# Side-chain substitutions in a nanobody directed at a Marinomonas reductase

The target is CDP-6-deoxy-L-threo-D-glycero-4-hexulose-3-dehydrase reductase from Marinomonas, possibly a single domain of it.

Target sequence: MNMNNKRISLQQGTSEKHFPATEESILEVLIAHSVPIKHACQNGTCGICLTPLITGEIDYGSRQPRGLSDKEQAAGYFLPCIAKCKTDIRIGPPKVKVHR

Starting nanobody, numbered sequentially rather than by an antibody scheme: QVQLVESGGGLVQTGDSLRLSCAASGRLFSIATMGWFRQAPGKERELVAAILLIDGDTYYADFAKGRFTISRDNAKNMLYLRMSSLKPEDTAVYYCAAIEAVPYGGTLRNLYYWGQGTQVTVSS

The two are predicted to dock like this:
């Protein structure tokens, strides 16, 4: 019965977009609003959905972010595919692991 | 443990520029993000600008884009906010913030370190 009333704010260059959080993962919310985000495993193992968490808190629940290295976590990244909002959050554009 | 000390606030006129500074010290290697927030009387504290320390990417609130610039001097552990074209609605206490990303159980929490704040007042 309870509605999730938390808010996802996405910073993209000169603009900010806002989406209501739902009972689905943050990845599902972004896909539902046509936000470009890479994904594959959707269970936290591959790390392809890597995204900056600028402010706020997320909850992985019982899942393990195995595709998120300690270095990436310490740098402020998270995995939207297994995450739900614990508070209102502000995120940067989804990134891929870049080795260029 | 992180300590943040802001300076540079004051009373200015509409259209003026102002540069805020934040001296950071302490356990800085664990900080993921630094930023500026502001709070006007009776309003919630809101993000002005942030910089992600690993790659230097910057993020701005809509009201700040094109008028405000966040920058960082790594050698001096200083964070700056250059504000131009100031308007009366920019009047607020501006806070420097450092954000540590802390895993705890099944959550990822942000641990905030705040400065004392510096008042910016923009008269018409």

All structures here are computer models, and every effect on binding is predicted from them rather than measured.

1. Leu108Tyr, in the binder's CDR3, scores below the starting design. The leucine lies against target Ile58 and Gln73 and forms a backbone-to-backbone hydrogen bond with Ile58. The tyrosine variant cannot be placed reliably on the target, so its contacts are unknown. A rigid, bulky ring may not fit the space that leucine occupies.

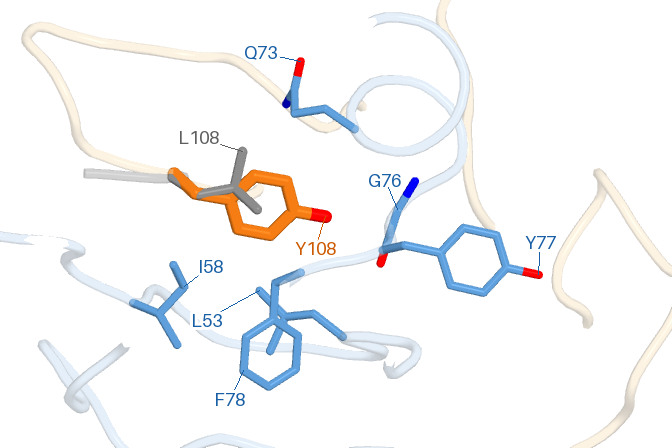
Leu108Tyr near target Ile58, Gln73 and Phe78, with the old side chain gray, the new one orange and target residues blue. Each close-up shows one of several predicted models, with close polar atoms joined by dashes; a bond that most other predictions lack is treated as absent in the text.

2. With Leu108Phe, predicted affinity falls relative to the starting design. Again no dependable binding arrangement replaces the leucine's contacts with target Ile58 and Gln73. Phenylalanine lacks tyrosine's hydroxyl, so the likely difficulty in both cases is the size or shape of the ring. Leu108 stays.

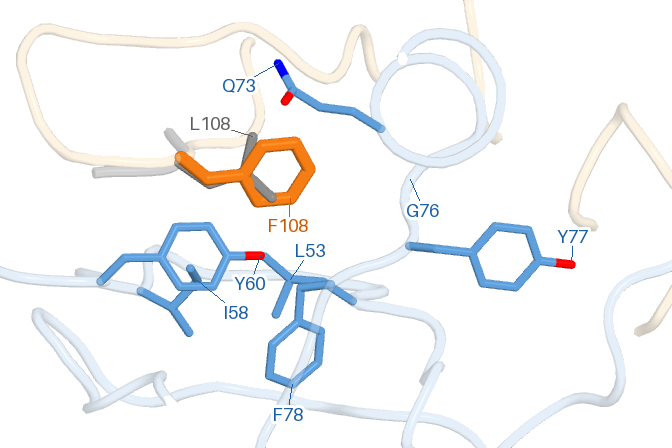
Leu108Phe with target Leu53, Ile58, Gln73 and Phe78.

3. Ala101His, also in CDR3, is predicted to be neutral and is not kept. Alanine only grazes target Gln73 and Gly76, whereas histidine rests against Leu53 and Gly76 and hydrogen-bonds to the Leu53 backbone. Elsewhere, binder Asp55 loses its hydrogen bond to target Tyr77, which may offset the gain.

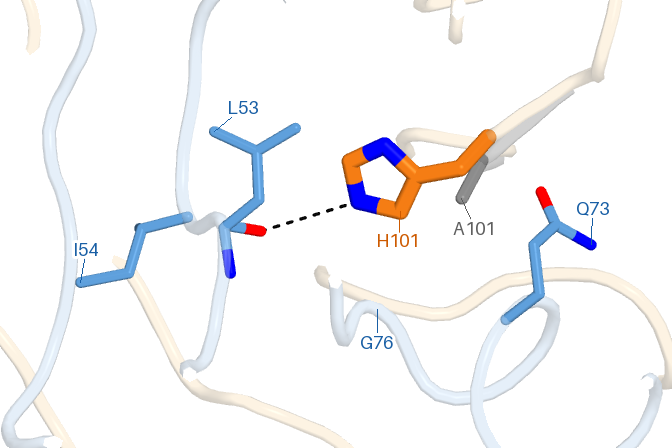
Ala101His with target Leu53, Gln73 and Gly76.

4. Arg109Pro in CDR3 comes out behind the starting design in the prediction and is dropped. The arginine lies along target Glu57, but the proline variant has no well-defined placement. Proline removes a backbone NH and restricts the chain, which could distort the neighbouring stretch where binder Leu108 and Asn110 bond to the target's backbone.

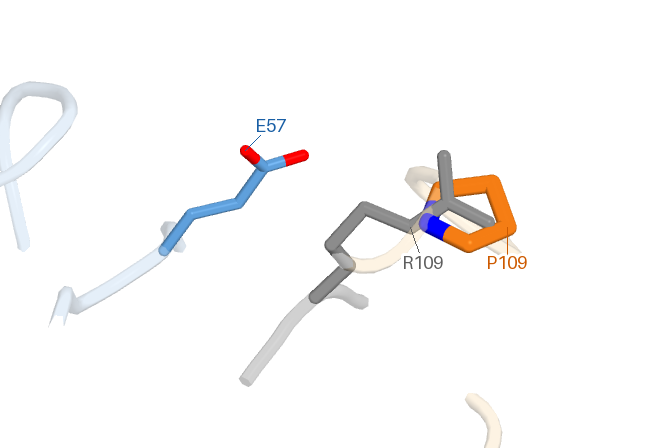
Arg109Pro beside target Glu57, with the variant overlaid on the earlier design's pose.

5. Leu52Arg, in CDR2, raises predicted affinity and becomes the best design so far. Leucine touches only target Tyr77. Arginine reaches Pro52, Ile54 and Tyr77 on the target and hydrogen-bonds to both Tyr77 and the Ala75 backbone. Binder Arg109 also gains a salt bridge with target Glu57, while binder Ile54 and Asp55 lose their contacts with Tyr77. Arginine probably suits the site because its long stem covers nonpolar surface while its tip donates hydrogen bonds.

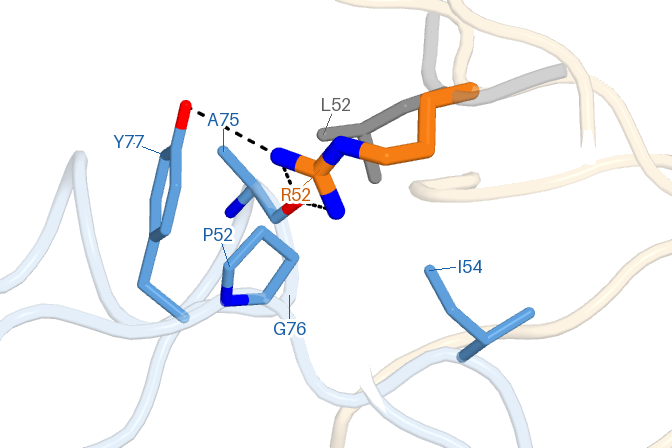
Leu52Arg among target Pro52, Ile54, Ala75 and Tyr77.

6. Ala101Pro is predicted to be advantageous over the Leu52Arg design and is carried forward. Alanine's glancing approach to target Gln73, Ala74 and Gly76 gives way to firmer contact with Ala74 and Gly76, at the end of a target helix. The compact ring may fill this shallow space and stiffen CDR3. Histidine brought no gain here in the starting design, so added bulk alone seems insufficient.

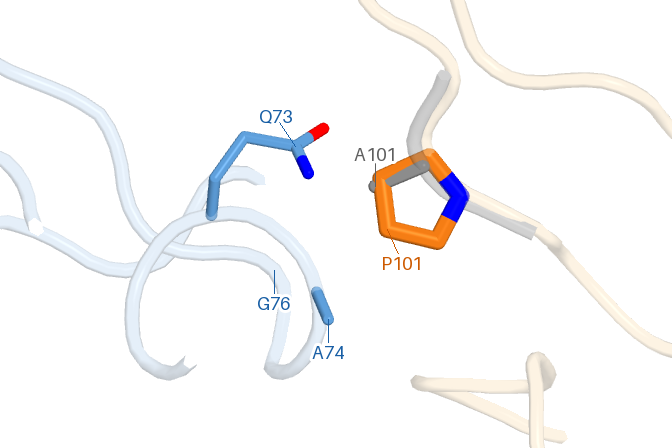
Ala101Pro next to target Gln73, Ala74 and Gly76.

7. Asn110Val in CDR3 scores below the best design so far, so asparagine remains. The asparagine hydrogen-bonds to the backbone of target Gly56. Valine instead touches Glu57 and bonds to it through its own backbone. These contacts apparently do not compensate, suggesting that this exposed piece of target backbone is better met by a polar side chain.

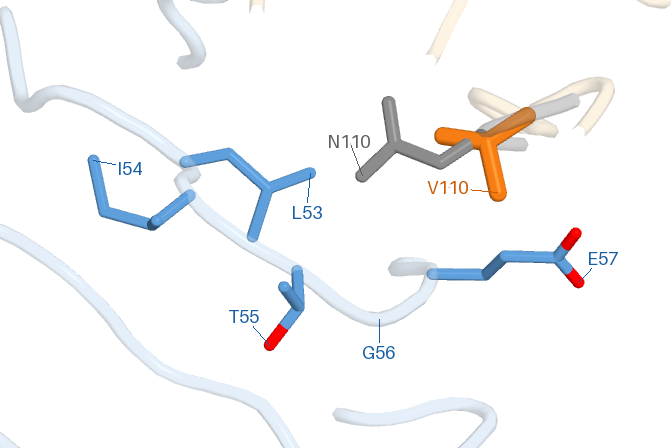
Asn110Val alongside target Thr55, Gly56 and Glu57.

8. Tyr59Arg, in CDR2, is predicted to be severely damaging and is discarded. The tyrosine spreads across target Gln11, Ile54 and Gly92, whereas the arginine variant yields no trustworthy model of the complex. Target Arg90 lies nearby, so repulsion between positive charges is a plausible cause, perhaps compounded by loss of the ring's packing.

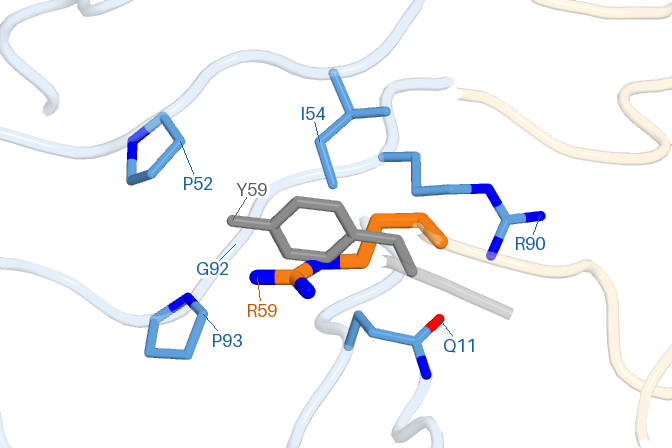
Tyr59Arg with target Gln11, Ile54, Arg90 and Gly92.

9. Arg109Ser leaves predicted affinity about level with the best design so far and is not adopted. Arginine's salt bridge to target Glu57 is replaced by a serine hydrogen bond, and contact with that residue persists. The positive charge thus appears dispensable, which supports a backbone explanation for the proline result in step 4.

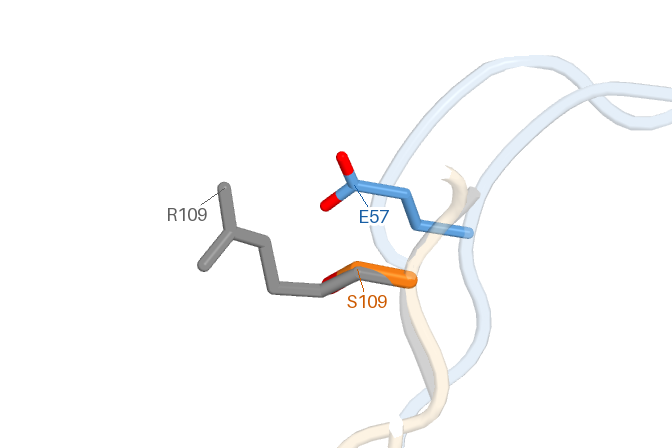
Arg109Ser facing target Glu57.

10. Thr107Ile in CDR3 comes out ahead in the prediction and joins Arg52 and Pro101 in the best design so far. Both threonine and isoleucine sit against target Asp59 and Lys86, so the identity of the partners does not explain the gain. Isoleucine may cover their aliphatic portions more fully while keeping a β-branched shape suited to an extended backbone.

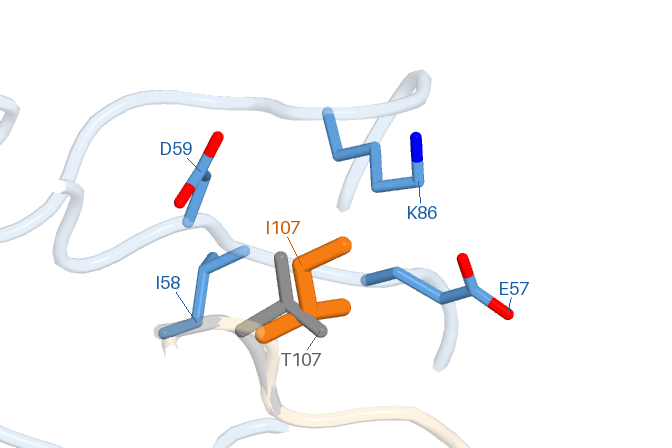
Thr107Ile with target Asp59 and Lys86.

11. Gly106Ser, at the adjacent CDR3 position, is predicted to be beneficial and is retained as well. Serine preserves glycine's backbone-to-backbone hydrogen bond with target Tyr60, adds a hydrogen bond to target Asp59 and touches Gly61. Binder Leu108 loses a contact with target Leu53. The gain probably comes from a small hydroxyl group reaching the aspartate without disturbing the backbone pairing.

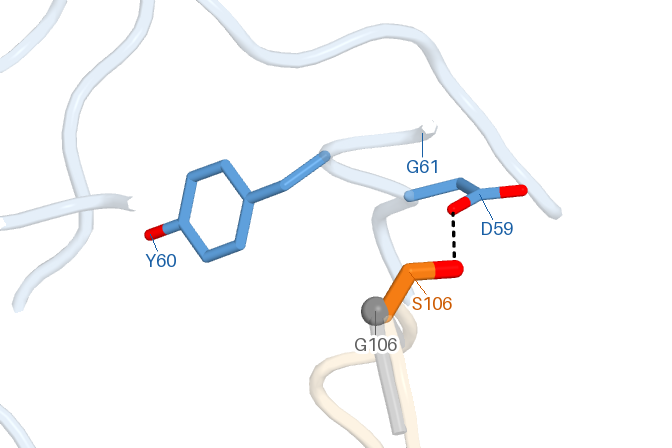
Gly106Ser along target Asp59, Tyr60 and Gly61.

12. Thr33Leu, in CDR1, scores about the same as the best design so far and is left out. Threonine has no lasting contact with the target, while leucine reaches target Ile54. Binder Arg52 loses its contact with that residue and its hydrogen bond to Tyr77, but gains one to the target Leu53 backbone. Binder Asp55 and Asp62 gain hydrogen bonds to target Tyr77 and the Glu16 backbone, respectively. The interface seems rearranged without net benefit.

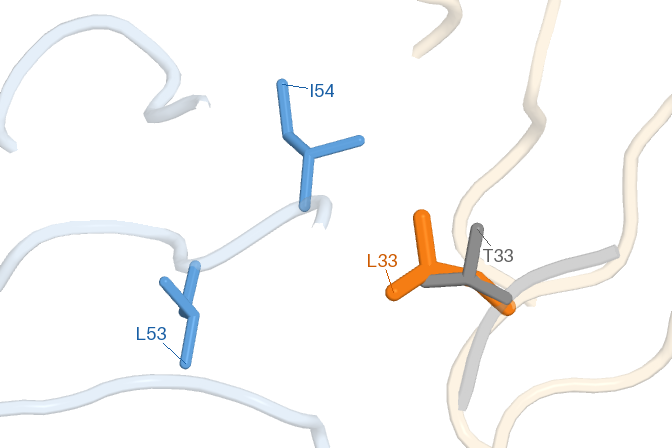
Thr33Leu near target Leu53 and Ile54.

13. Predicted affinity falls with Ser106Lys, and the serine is kept. Lysine maintains the backbone pairing with target Tyr60 and the contact with Gly61, and binder Leu108 regains target Leu53, but the hydrogen bond to target Asp59 disappears. No salt bridge takes its place, perhaps because lysine is too long. Together with step 11, this points to the serine's hydrogen bond as the useful feature.

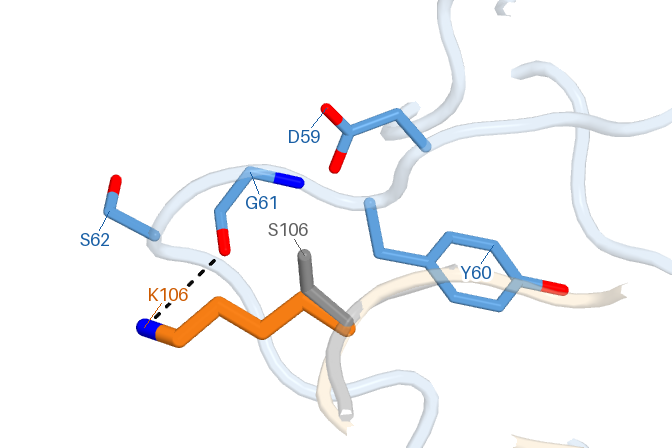
Ser106Lys with target Asp59, Tyr60, Gly61 and Ser62.

14. Pro103Leu in CDR3 is predicted to be tolerated, without an advantage, so proline stays. The side chain's contact moves from target Gln73 to target Tyr60. Meanwhile, binder Pro101 gains a backbone hydrogen bond to Gln73, and binder Ser106 and Leu108 gain contacts with target Tyr60 and Leu53, respectively. Either nonpolar residue appears to find a comparable resting place.

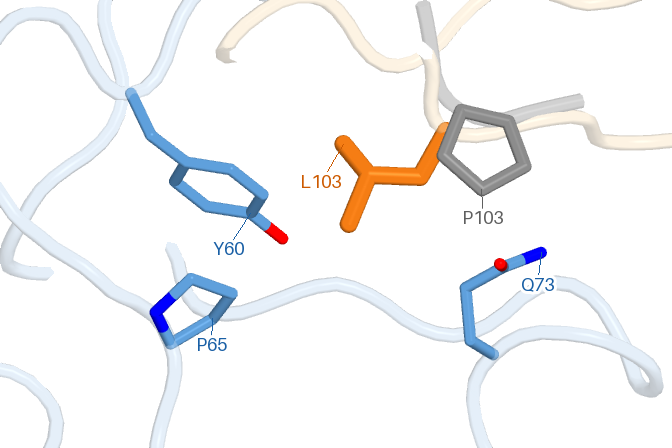
Pro103Leu with target Tyr60, Pro65 and Gln73.

15. Phe29Asp, in CDR1, makes no clear difference to predicted affinity and is not carried forward. Neither residue engages the target consistently, which probably explains why so large a chemical change matters so little. Binder Ile54 loses its contact with target Ala75 at no evident cost.

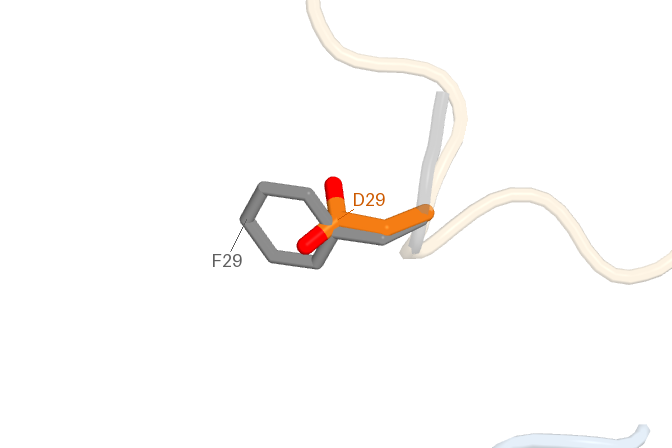
Phe29Asp, with no target residue close enough to be drawn.

16. Tyr104Ser is predicted to be neutral, leaving the best design so far unchanged. Although this position is in CDR3, neither tyrosine nor serine makes a stable contact with the target. Binder Leu108 picks up target Leu53, a contact that comes and goes among variants without tracking their outcomes.

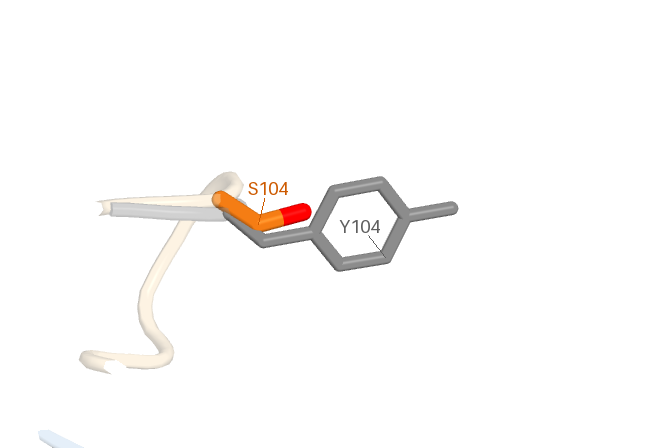
Tyr104Ser, with no target residue within drawing range.

17. Val102Phe in CDR3 scores level with the best design so far and is set aside. Both side chains merely brush target Gln73, so the ring finds little extra surface. Binder Tyr112 gains a hydrogen bond to the target Gly56 backbone and Leu108 touches target Leu53, while binder Pro101 loses target Ala74.

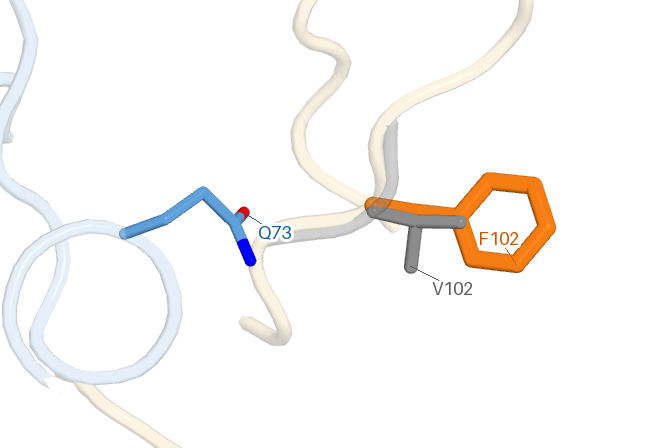
Val102Phe beside target Gln73.

18. Tyr59Asp comes out neither ahead nor behind in the prediction, and tyrosine is retained. Aspartate keeps the contact with target Gln11 and gives up Ile54 and Gly92, but forms a salt bridge with Arg90. In the binder framework, Asp62 gains contact and a backbone hydrogen bond with target Glu16, and Lys65 reaches Gln11. The new interactions may balance the lost packing. Since the ring can be replaced, the large penalty in step 8 more likely reflects arginine's charge or length.

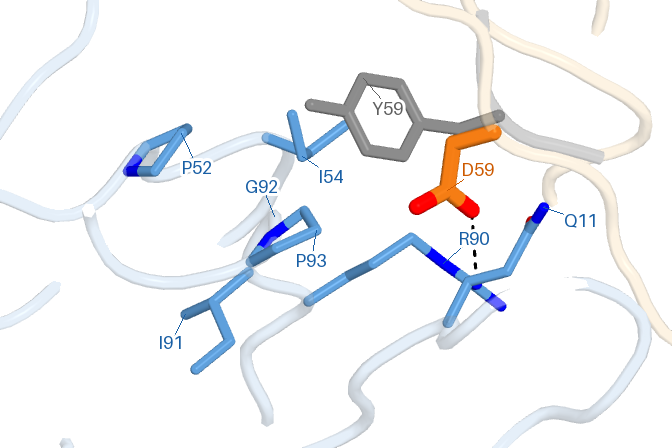
Tyr59Asp with target Gln11, Ile54, Arg90 and Gly92.

The best design overall combines Leu52Arg, Ala101Pro, Gly106Ser and Thr107Ile. Its predicted affinity is far above that of the starting nanobody, and its interface is modelled with confidence.

Final sequence: QVQLVESGGGLVQTGDSLRLSCAASGRLFSIATMGWFRQAPGKERELVAAIRLIDGDTYYADFAKGRFTISRDNAKNMLYLRMSSLKPEDTAVYYCAAIEPVPYGSILRNLYYWGQGTQVTVSS

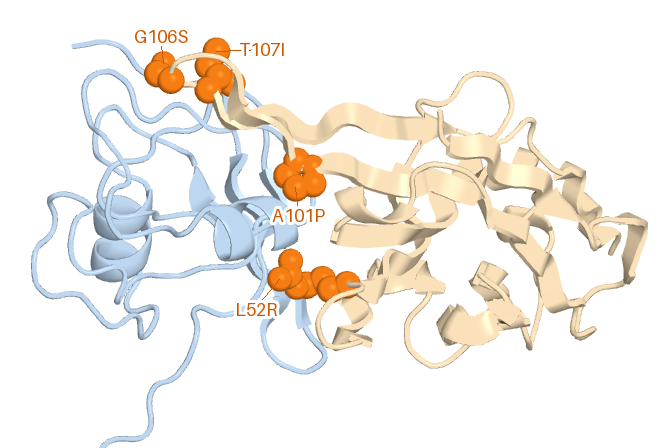
The final complex, with the target pale blue, the binder pale orange and side chains that differ from the start shown as orange spheres.

Against this target, the predictions favor a CDR3 whose residues 106 to 110 run along the target loop from Gly56 to Gly61, held by hydrogen bonds to its backbone. The preferred side chains are a small hydroxyl at 106 for target Asp59, a branched hydrophobe at 107 against Asp59 and Lys86, leucine at 108 against Ile58 and Gln73, and asparagine at 110 for Gly56. Either arginine or serine can serve target Glu57 from position 109.

Around the target's Gln73 to Tyr77 segment, the models favor a compact proline at binder position 101 and a long hydrogen-bond donor, arginine, at 52. Binder position 59 accepts either tyrosine covering target Gln11, Ile54 and Gly92, or aspartate paired with Arg90.

The predictions argue most strongly against arginine at binder position 59, and also against aromatic rings at 108, proline at 109, lysine at 106 and valine at 110. The substitutions tried at 29, 33, 102, 103 and 104 offer no predicted gain, even where they add contacts.